Interviewer: How does a small helical binder grip a surface that mixes aromatic rings with charged loops? The rings invite burial, but burying a charge is costly without a partner.

The target is a DUF1801 domain-containing protein from Pseudomonadota: MNPKISDLKPDADGVTRLSGGNPQIAKGYGDEVVQNYIAALTGWQQREAKIIDSLITAAVPNVLKAVKWNSPMYAVTEHHYFTSFYAMKNYLKVGFFNGGQLVPAPPEPSKNPDVRYLHVTEAGFDHAQFSAWIKAAAQLPGEKM

The starting minibinder is: MSELLSELSREELEKLLKEALKEFGLSEDEKQAIYDIYKDAEGMTAKEFIKFIAKHKSNPAAYFLLQILDFIEYVLSKRRKKRR

Modelled complex:
Amino acid sequence: MNPKISDLKPDADGVTRLSGGNPQIAKGYGDEVVQNYIAALTGWQQREAKIIDSLITAAVPNVLKAVKWNSPMYAVTEHHYFTSFYAMKNYLKVGFFNGGQLVPAPPEPSKNPDVRYLHVTEAGFDHAQFSAWIKAAAQLPGEKM
Amino acid sequence: MSELLSELSREELEKLLKEALKEFGLSEDEKQAIYDIYKDAEGMTAKEFIKFIAKHKSNPAAYFLLQILDFIEYVLSKRRKKRR
């Protein structure tokens, strides 16, 4: 049976939604635009996004930040992003551009074997492991845009 | 990883992506970058297009589309498991 749009369960108004709450913050560079994105989140998603941003900043103190593609993005050098996150309906999706090179690899696979994801739910996540992933991802060469 | 989206026609896949993209407040430049990828992939089947997107993950628009495709596949895979 082939997948269909109807397999993406529609909301009460009949519209199928993927995020249900990803803030539509205008793209920009710097910490302020990322903080604006986080401030537009609510509940446990805002709490966890604050932790994500704090752990990245602590692990990579001179990290460059942006909101692009409606998503906070983090880089060591301009235009070379190593991680980002999106607010999905039931989780925050953290993307690692070169996650396949991390040990252990973040849990969720991608159609590109170099890419891995972490799905952060209301239950939280392993902060020490996350910080280790961030430090390692920031050191990988070839994170070109 | 499941290849559920590879079974769609190219038209069906692009329609699904257009619906998903309505949830994102993309700038005109970002929309144009996605359009450019669609033009570069003209004539490709859904399977070929997905492979093309995945191969070019260092392009920001391709990476964005890859993340959306991976998310849709994840949701469809979970719903298919529940129905079994």

Designer: It has to suit both kinds of chemistry at once. Every structure and binding outcome here is computed, with no experimental measurement behind it. Each mutant is built on the current lead, the best design so far, and compared with it.

Interviewer: Binder Glu23 hydrogen-bonds to the backbone of target Leu18 and Ser19, and binder Glu73 forms a salt bridge with target Lys111. Up, down or flat: how does Glu23→His + Glu73→Gln affect binding?

Designer: Far down, in the prediction, with no reliable bound arrangement. Losing either acid could be responsible.

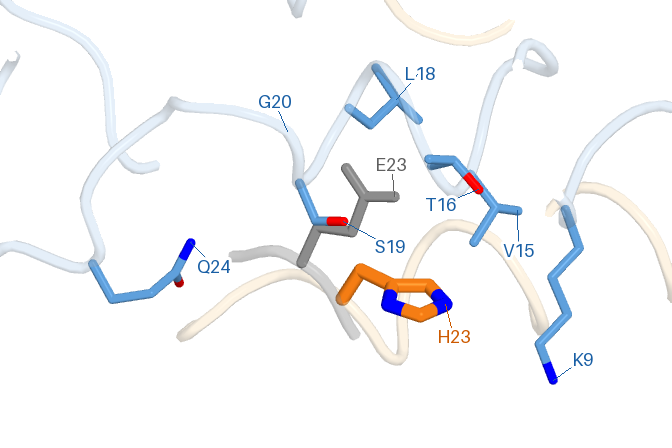
Glu23→His near target Leu18, Ser19 and Gln24, with the old side chain gray, the new one orange and target residues blue. Each close-up shows one of several predicted models, with close polar atoms joined by dashes; a bond that most other predictions lack is treated as absent in the text.

Interviewer: Binder Phe24, in a loop, rests against target Asn70 and Tyr86, while Ile68 in helix 4 has no consistent partner. Does Phe24→Ile + Ile68→Leu leave affinity intact?

Designer: No, predicted affinity drops, and the binder's placement becomes uncertain. I suspect the lost aromatic ring, though the two substitutions can't be separated.

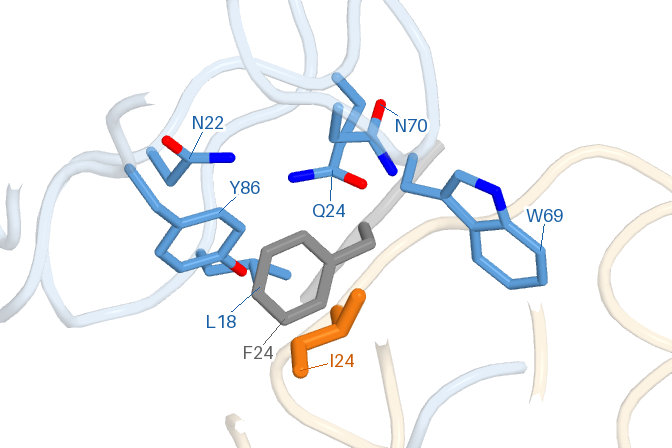
Phe24→Ile beside target Trp69, Asn70 and Tyr86.

Interviewer: Glu73→Arg changes only the helix 4 partner of target Lys111. Keep or toss?

Designer: Toss; modelled binding worsens greatly, and no convincing complex emerges. A positive charge facing lysine probably turns attraction into repulsion. A need for the acid would also fit the earlier mutant carrying glutamine here.

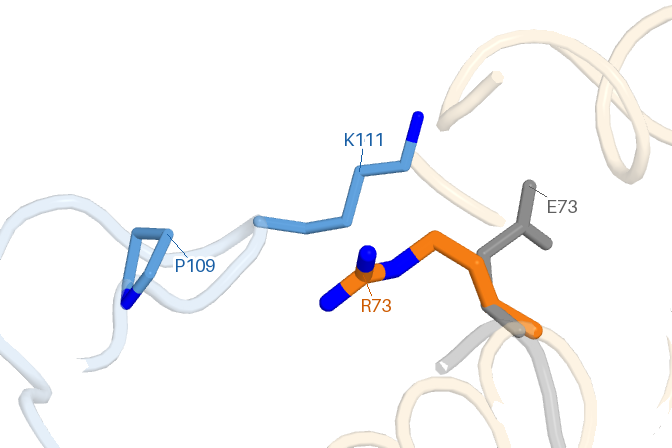
Glu73→Arg with target Pro109 and Lys111.

Interviewer: Binder Phe64, also in helix 4, lies against target Trp69. Is Phe64→Met a good idea or a bad one?

Designer: A bad one; predicted binding drops, without a dependable docking position. Methionine is hydrophobic too, but its flexible chain may be a poor replacement for a flat ring against tryptophan.

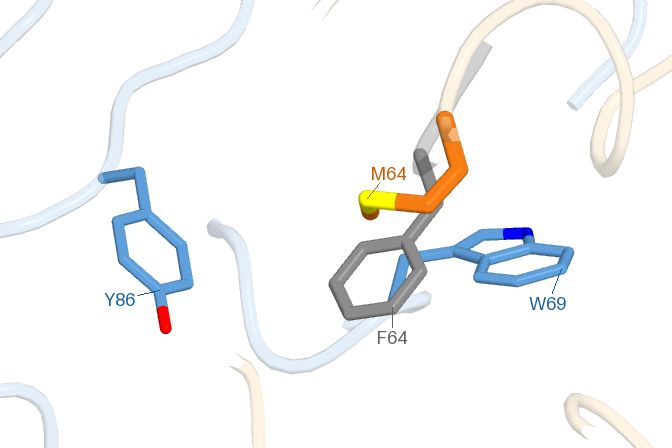
Phe64→Met near target Trp69 and Tyr86.

Interviewer: Binder Glu30, in helix 2, hydrogen-bonds to the backbone of target Trp69. Binder Asp70 bonds to target Ser110, Tyr117 and the Lys111 backbone. Is Glu30→Ile + Asp70→Tyr an improvement?

Designer: No, a large predicted regression, with the complex left undefined. Isoleucine's side chain cannot hydrogen-bond, and tyrosine is probably too bulky for aspartate's niche. Either could do the damage.

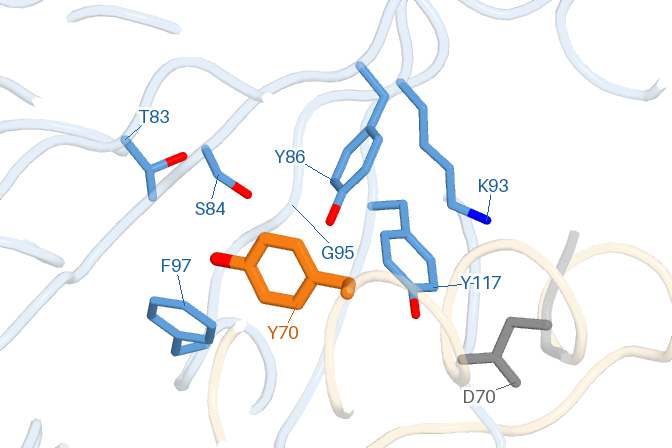
Asp70→Tyr laid onto the earlier design's pose, near target Lys93, Phe97 and Tyr117.

Interviewer: Binder Lys78, late in helix 4, makes no lasting contact with the target. Does Lys78→Glu send binding up, down or nowhere?

Designer: Up, by the prediction, so this becomes the current lead. Glu78 has no regular partner either, although binder Leu16 now meets target Leu8. Reducing the positive charge near the binder's basic tail might help, but the contacts offer no direct explanation.

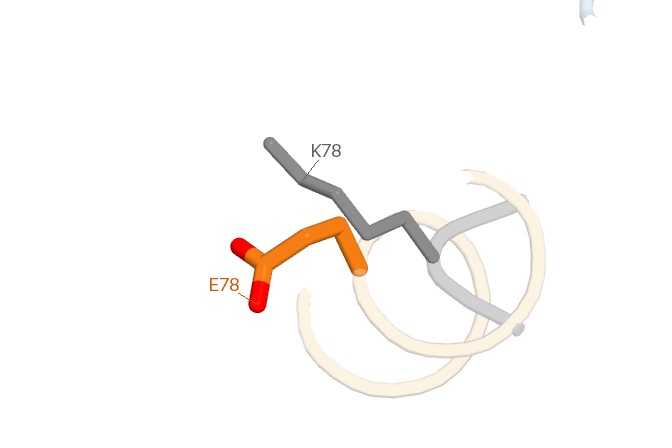
Lys78→Glu, with no target residue close enough to be drawn.

Interviewer: In this lead, binder Ile68 touches target Leu18. Does affinity survive Ile68→Pro?

Designer: No, computed affinity falls steeply, and the binder finds no clear seat. Proline lacks the backbone hydrogen a helix needs, so it probably distorts helix 4, which carries much of the interface.

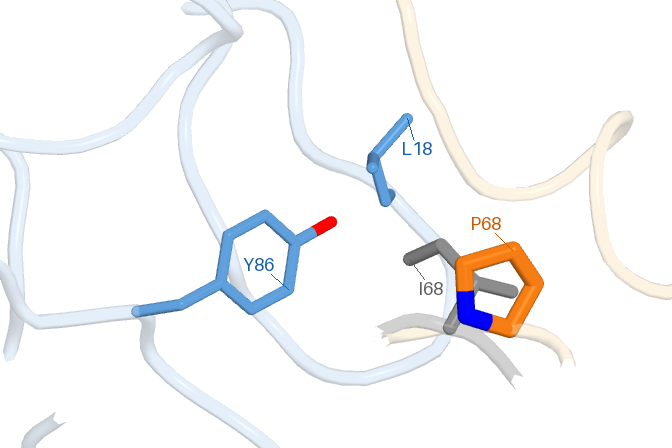
Ile68→Pro near target Leu18 and Tyr86.

Interviewer: Binder Leu69 only grazes target Lys111, while its neighbor Asp70 holds those hydrogen bonds to target Ser110, Lys111 and Tyr117. Leu69→Met + Asp70→Glu: keep or toss?

Designer: Toss; binding is predicted to be much worse, with no trustworthy arrangement. Glutamate keeps the charge but reaches one carbon farther, which may spoil the bonding geometry. The methionine could also contribute.

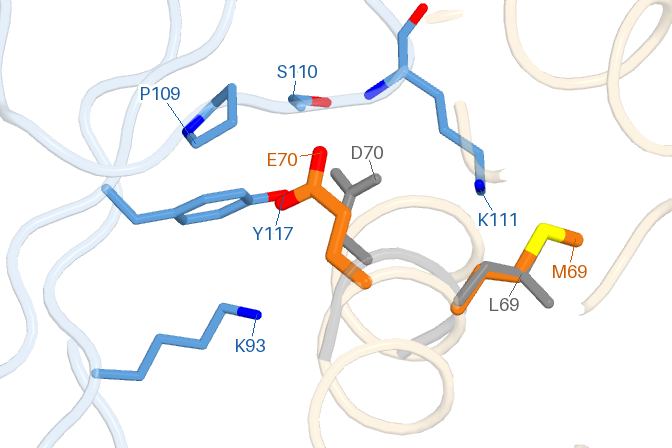
Leu69→Met + Asp70→Glu laid onto the earlier design's pose, with target Ser110, Lys111 and Tyr117.

Interviewer: Binder Glu19, in helix 1, has no stable contact. Binder Lys57, in a loop, hydrogen-bonds to target Asn98 and the Phe97 backbone, and pairs with target Asp114 and Glu143. Glu19→Ile + Lys57→Arg: good idea or bad?

Designer: Good idea; predicted affinity rises, and both join the current lead. Ile19 nestles against target Ala12, Val15 and Thr16, while Arg57 retains only the Asp114 salt bridge. Binder Tyr63 also gains a hydrogen bond to target Glu143. The new nonpolar contact may outweigh the lost bonds, but neither substitution can take sole credit.

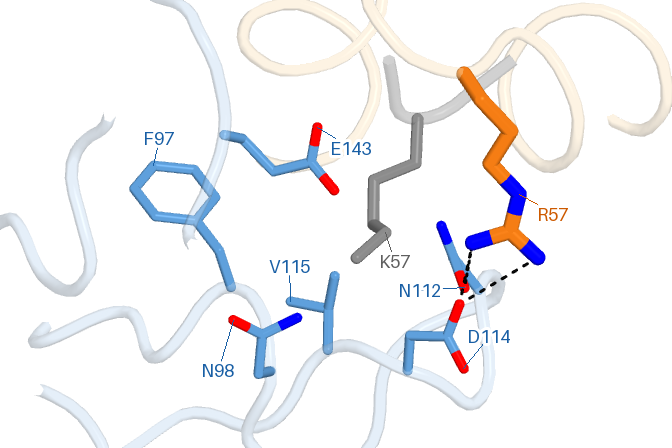
Lys57→Arg among target Asn98, Asp114 and Glu143.

Interviewer: Binder Arg57 now pairs with target Asp114, and binder Arg79 with target Asp11. Does Arg57→Val + Arg79→Gln improve binding?

Designer: No, it is a severe regression in the model, and the binder shifts. Val57 touches target Asn112, and Gln79 holds nothing consistently. Removing the salt bridges is the likely cause.

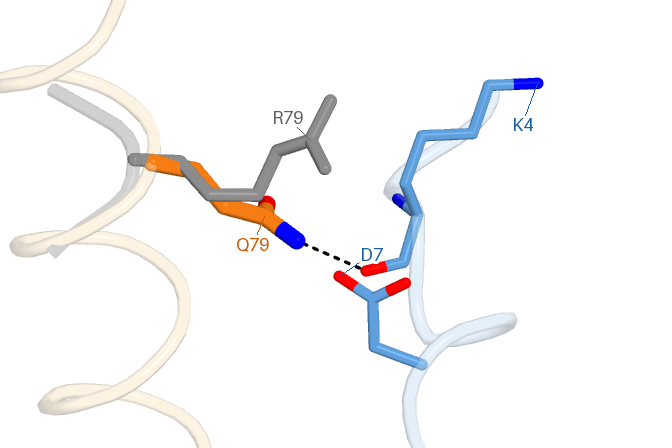
Arg79→Gln near target Lys4 and Asp7, with the old binder laid onto the new pose.

Interviewer: Binder Glu12, in helix 1, contacts target Pro10, and binder Phe24 still sits on target Asn70 and Tyr86. Up, down or flat for Glu12→Leu + Phe24→Met?

Designer: Sharply down, as computed, with no settled complex. Replacing Phe24 again accompanies a loss, which suggests its ring matters, although again another substitution comes with it.

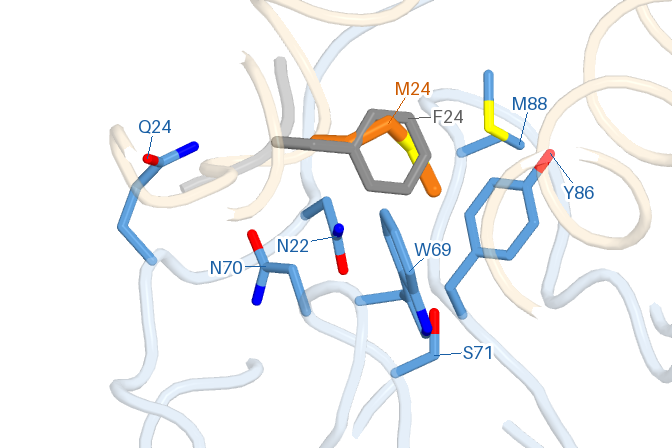
Phe24→Met laid onto the earlier design's pose, beside target Asn70, Tyr86 and Met88.

Interviewer: Binder Ser58, in the loop before helix 4, just brushes target Glu143. Does Ser58→Ala leave affinity intact?

Designer: No, predicted affinity drops a long way. Ala58 brushes the same residue, but binder Tyr63 loses its hydrogen bond to it, and binder Pro60 parts from target Lys144. The loop may prefer a polar residue, though these changes hardly explain so large a loss.

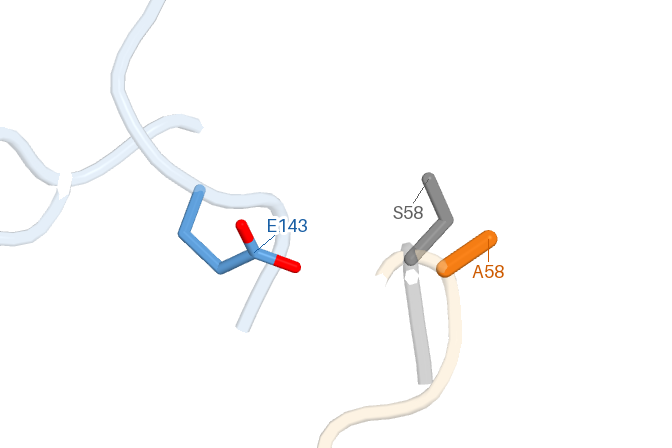
Ser58→Ala beside target Glu143.

Interviewer: Binder Leu76, in helix 4, leans on target Asp11. Keep or toss Leu76→Met?

Designer: Toss; expected binding is far weaker. Met76 meets target Leu8 instead, and binder Val75 loses target Leu18. Leucine's branched shape may help seat this end of the helix.

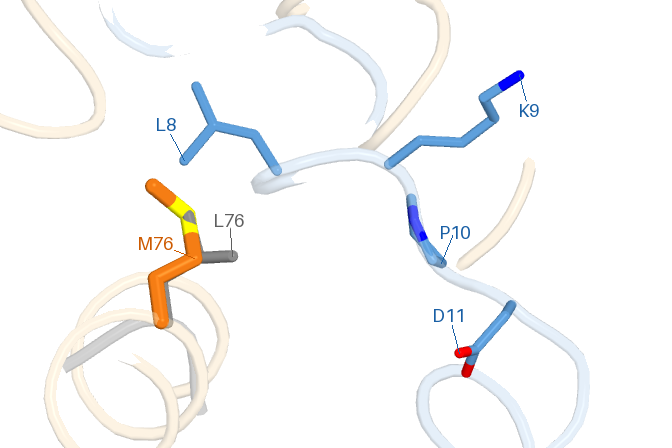
Leu76→Met near target Leu8, Pro10 and Asp11.

Interviewer: What about Arg57→Glu, at the binder's salt bridge to target Asp114? Good idea or bad?

Designer: Bad idea; modelled binding plunges, and no credible placement remains. An acid facing target Asp114 and Glu143 is probably repelled. That fits lysine and arginine both serving here, and the valine mutant faring poorly.

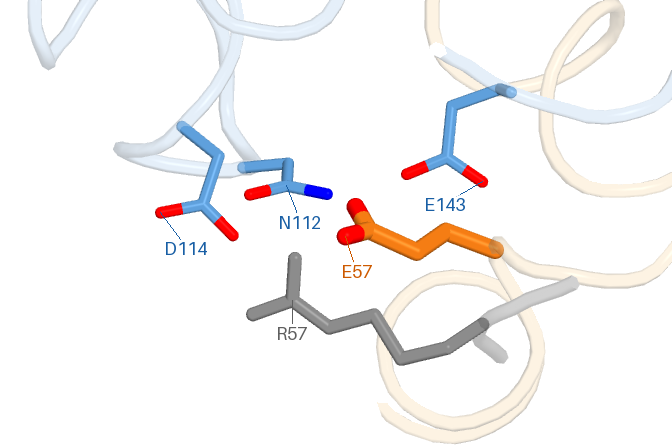
Arg57→Glu laid onto the earlier design's pose, with target Asn112, Asp114 and Glu143.

Interviewer: Binder Val75 covers target Val15 and Leu18, next to binder Leu76 on target Asp11. Is Val75→Ser + Leu76→Asn an improvement?

Designer: No, a major predicted regression. Neither new side chain keeps a regular contact, and the binder moves on the target. Small polar groups presumably cannot supply the same hydrophobic packing, and they may also weaken the helix.

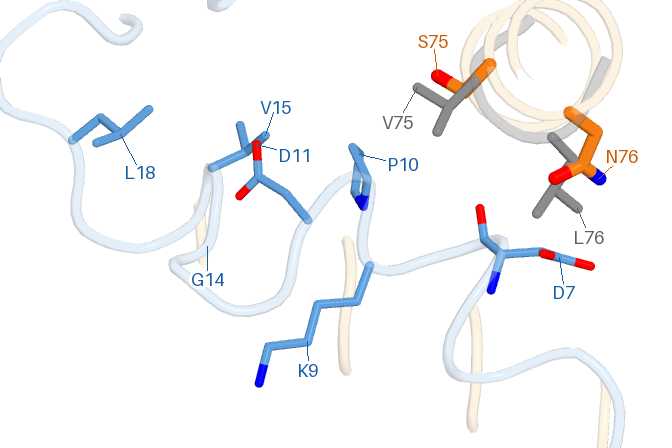
Val75→Ser + Leu76→Asn near target Asp11, Val15 and Leu18.

Interviewer: Binder Gln67, in helix 4, rests on target Tyr117, and binder Arg79 pairs with target Asp11. Gln67→Arg + Arg79→His: up, down or flat?

Designer: Far down, the prediction says. Yet Arg67 hydrogen-bonds to target Ser71 and the Trp69 backbone and touches Tyr86, while His79 meets target Leu8. Perhaps burying arginine's charge or losing the salt bridge costs more than those contacts return.

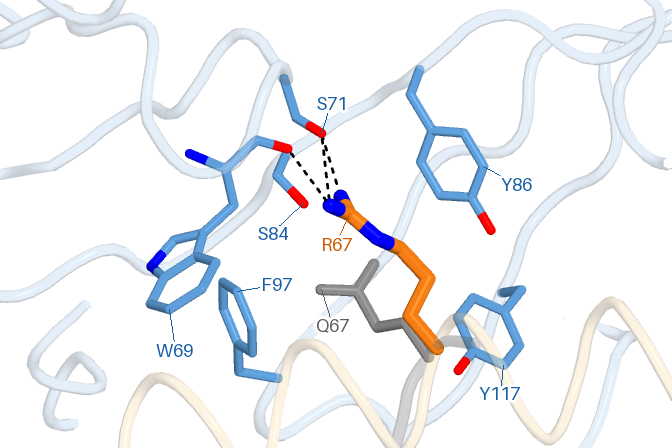
Gln67→Arg among target Trp69, Ser71, Tyr86 and Tyr117.

Interviewer: Binder Glu30 both lies against target Trp69 and bonds to its backbone. Is affinity preserved with Glu30→Asn?

Designer: No, computed affinity drops heavily, and the bound position is unclear. Asparagine is shorter and neutral, so it probably can't reproduce that bond. This single substitution also suggests that losing Glu30 hurt the earlier mutant with isoleucine here.

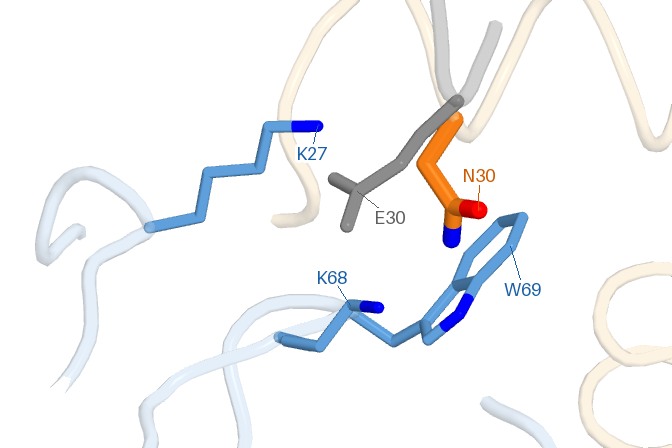
Glu30→Asn laid onto the earlier design's pose, near target Lys27, Lys68 and Trp69.

Interviewer: Binder Leu16, in helix 1, touches target Pro10 and Ala12. Binder Phe71, in helix 4, fits against target Leu18, Met88 and Tyr91. Leu16→Ile + Phe71→Trp: keep or toss?

Designer: Toss; predicted binding worsens. Ile16 only skims target Ile5, Leu8 and Leu18. Trp71 keeps Leu18 and Met88 but trades Tyr91 for Ser19. Both positions stay hydrophobic, so shape is the likelier problem, at either one.

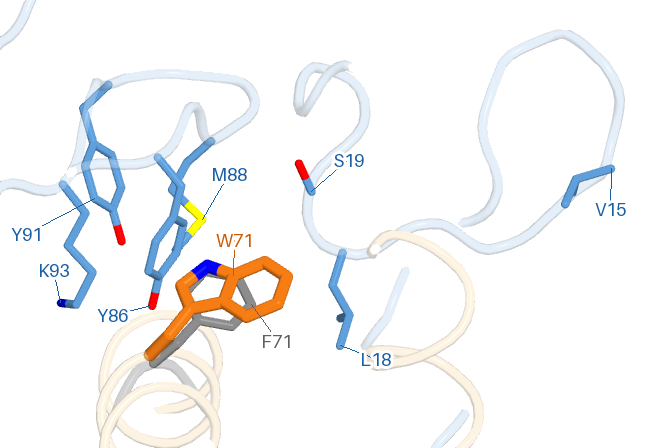
Phe71→Trp with target Leu18, Ser19, Met88 and Tyr91.

Interviewer: Binder Ala41, in helix 2, has no persistent target contact, and binder Ser58 is at the edge of target Glu143. Ala41→Gly + Ser58→Lys: good idea or bad?

Designer: Good idea; affinity is predicted to rise, and both are kept. Gly41 still lacks a partner, while Lys58 settles against Glu143. Binder Arg57 gains a hydrogen bond to target Asn98, and binder Glu23 reaches target Met88. Lysine may offer a charge attraction that serine and alanine cannot, though it forms no salt bridge and glycine's share is unknown. The bond from binder Tyr63 to Glu143 disappears here too, so it seems dispensable.

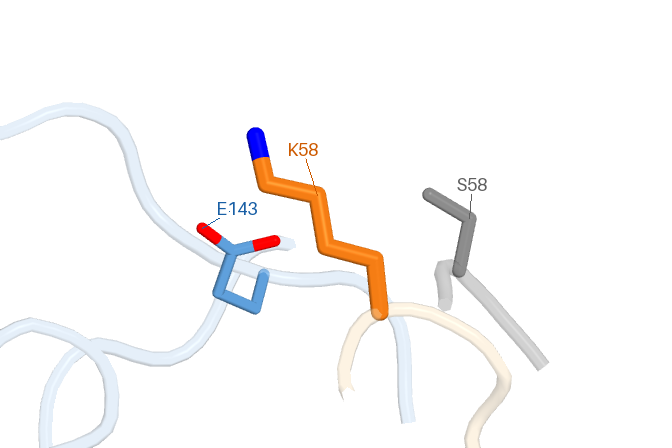
Ser58→Lys beside target Glu143.

Interviewer: Which design comes out best overall?

Designer: That one, carrying Glu19→Ile + Ala41→Gly + Lys57→Arg + Ser58→Lys + Lys78→Glu. It is predicted to bind far better than the start, and its modelled interface is a confident one.

Its sequence is: MSELLSELSREELEKLLKIALKEFGLSEDEKQAIYDIYKDGEGMTAKEFIKFIAKHRKNPAAYFLLQILDFIEYVLSERRKKRR

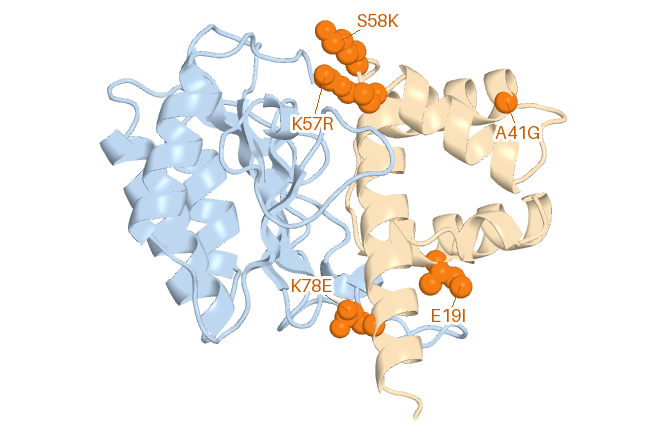
The whole final complex, with the target pale blue, the binder pale orange and side chains that differ from the start as orange spheres.

Interviewer: So what does this target want from a binder?

Designer: The predictions favor aromatic packing flanked by well-placed charges. Target Trp69 is best served by a ring at binder position 64 and a glutamate at 30 that reaches its backbone. Target Lys111 favors an acid at binder position 73, while target Asp114 and Glu143 favor a positive side chain at 57. Single substitutions support each of these.

Paired substitutions point, less firmly, to binder Asp70 for hydrogen bonds to target Ser110 and Tyr117, Phe24 against target Asn70 and Tyr86, Phe71 against target Met88 and Tyr91, and Lys58 beside target Glu143. The predictions also favor keeping binder Val75, Leu76 and Arg79, although these, like Ile19, make no steady contact in the final complex.

They argue against reversing the charge at binder position 57 or 73, putting proline in helix 4, or trimming position 58 to alanine. Even swaps within a chemical class often lower predicted affinity, so this surface appears to select for length and shape as well as charge.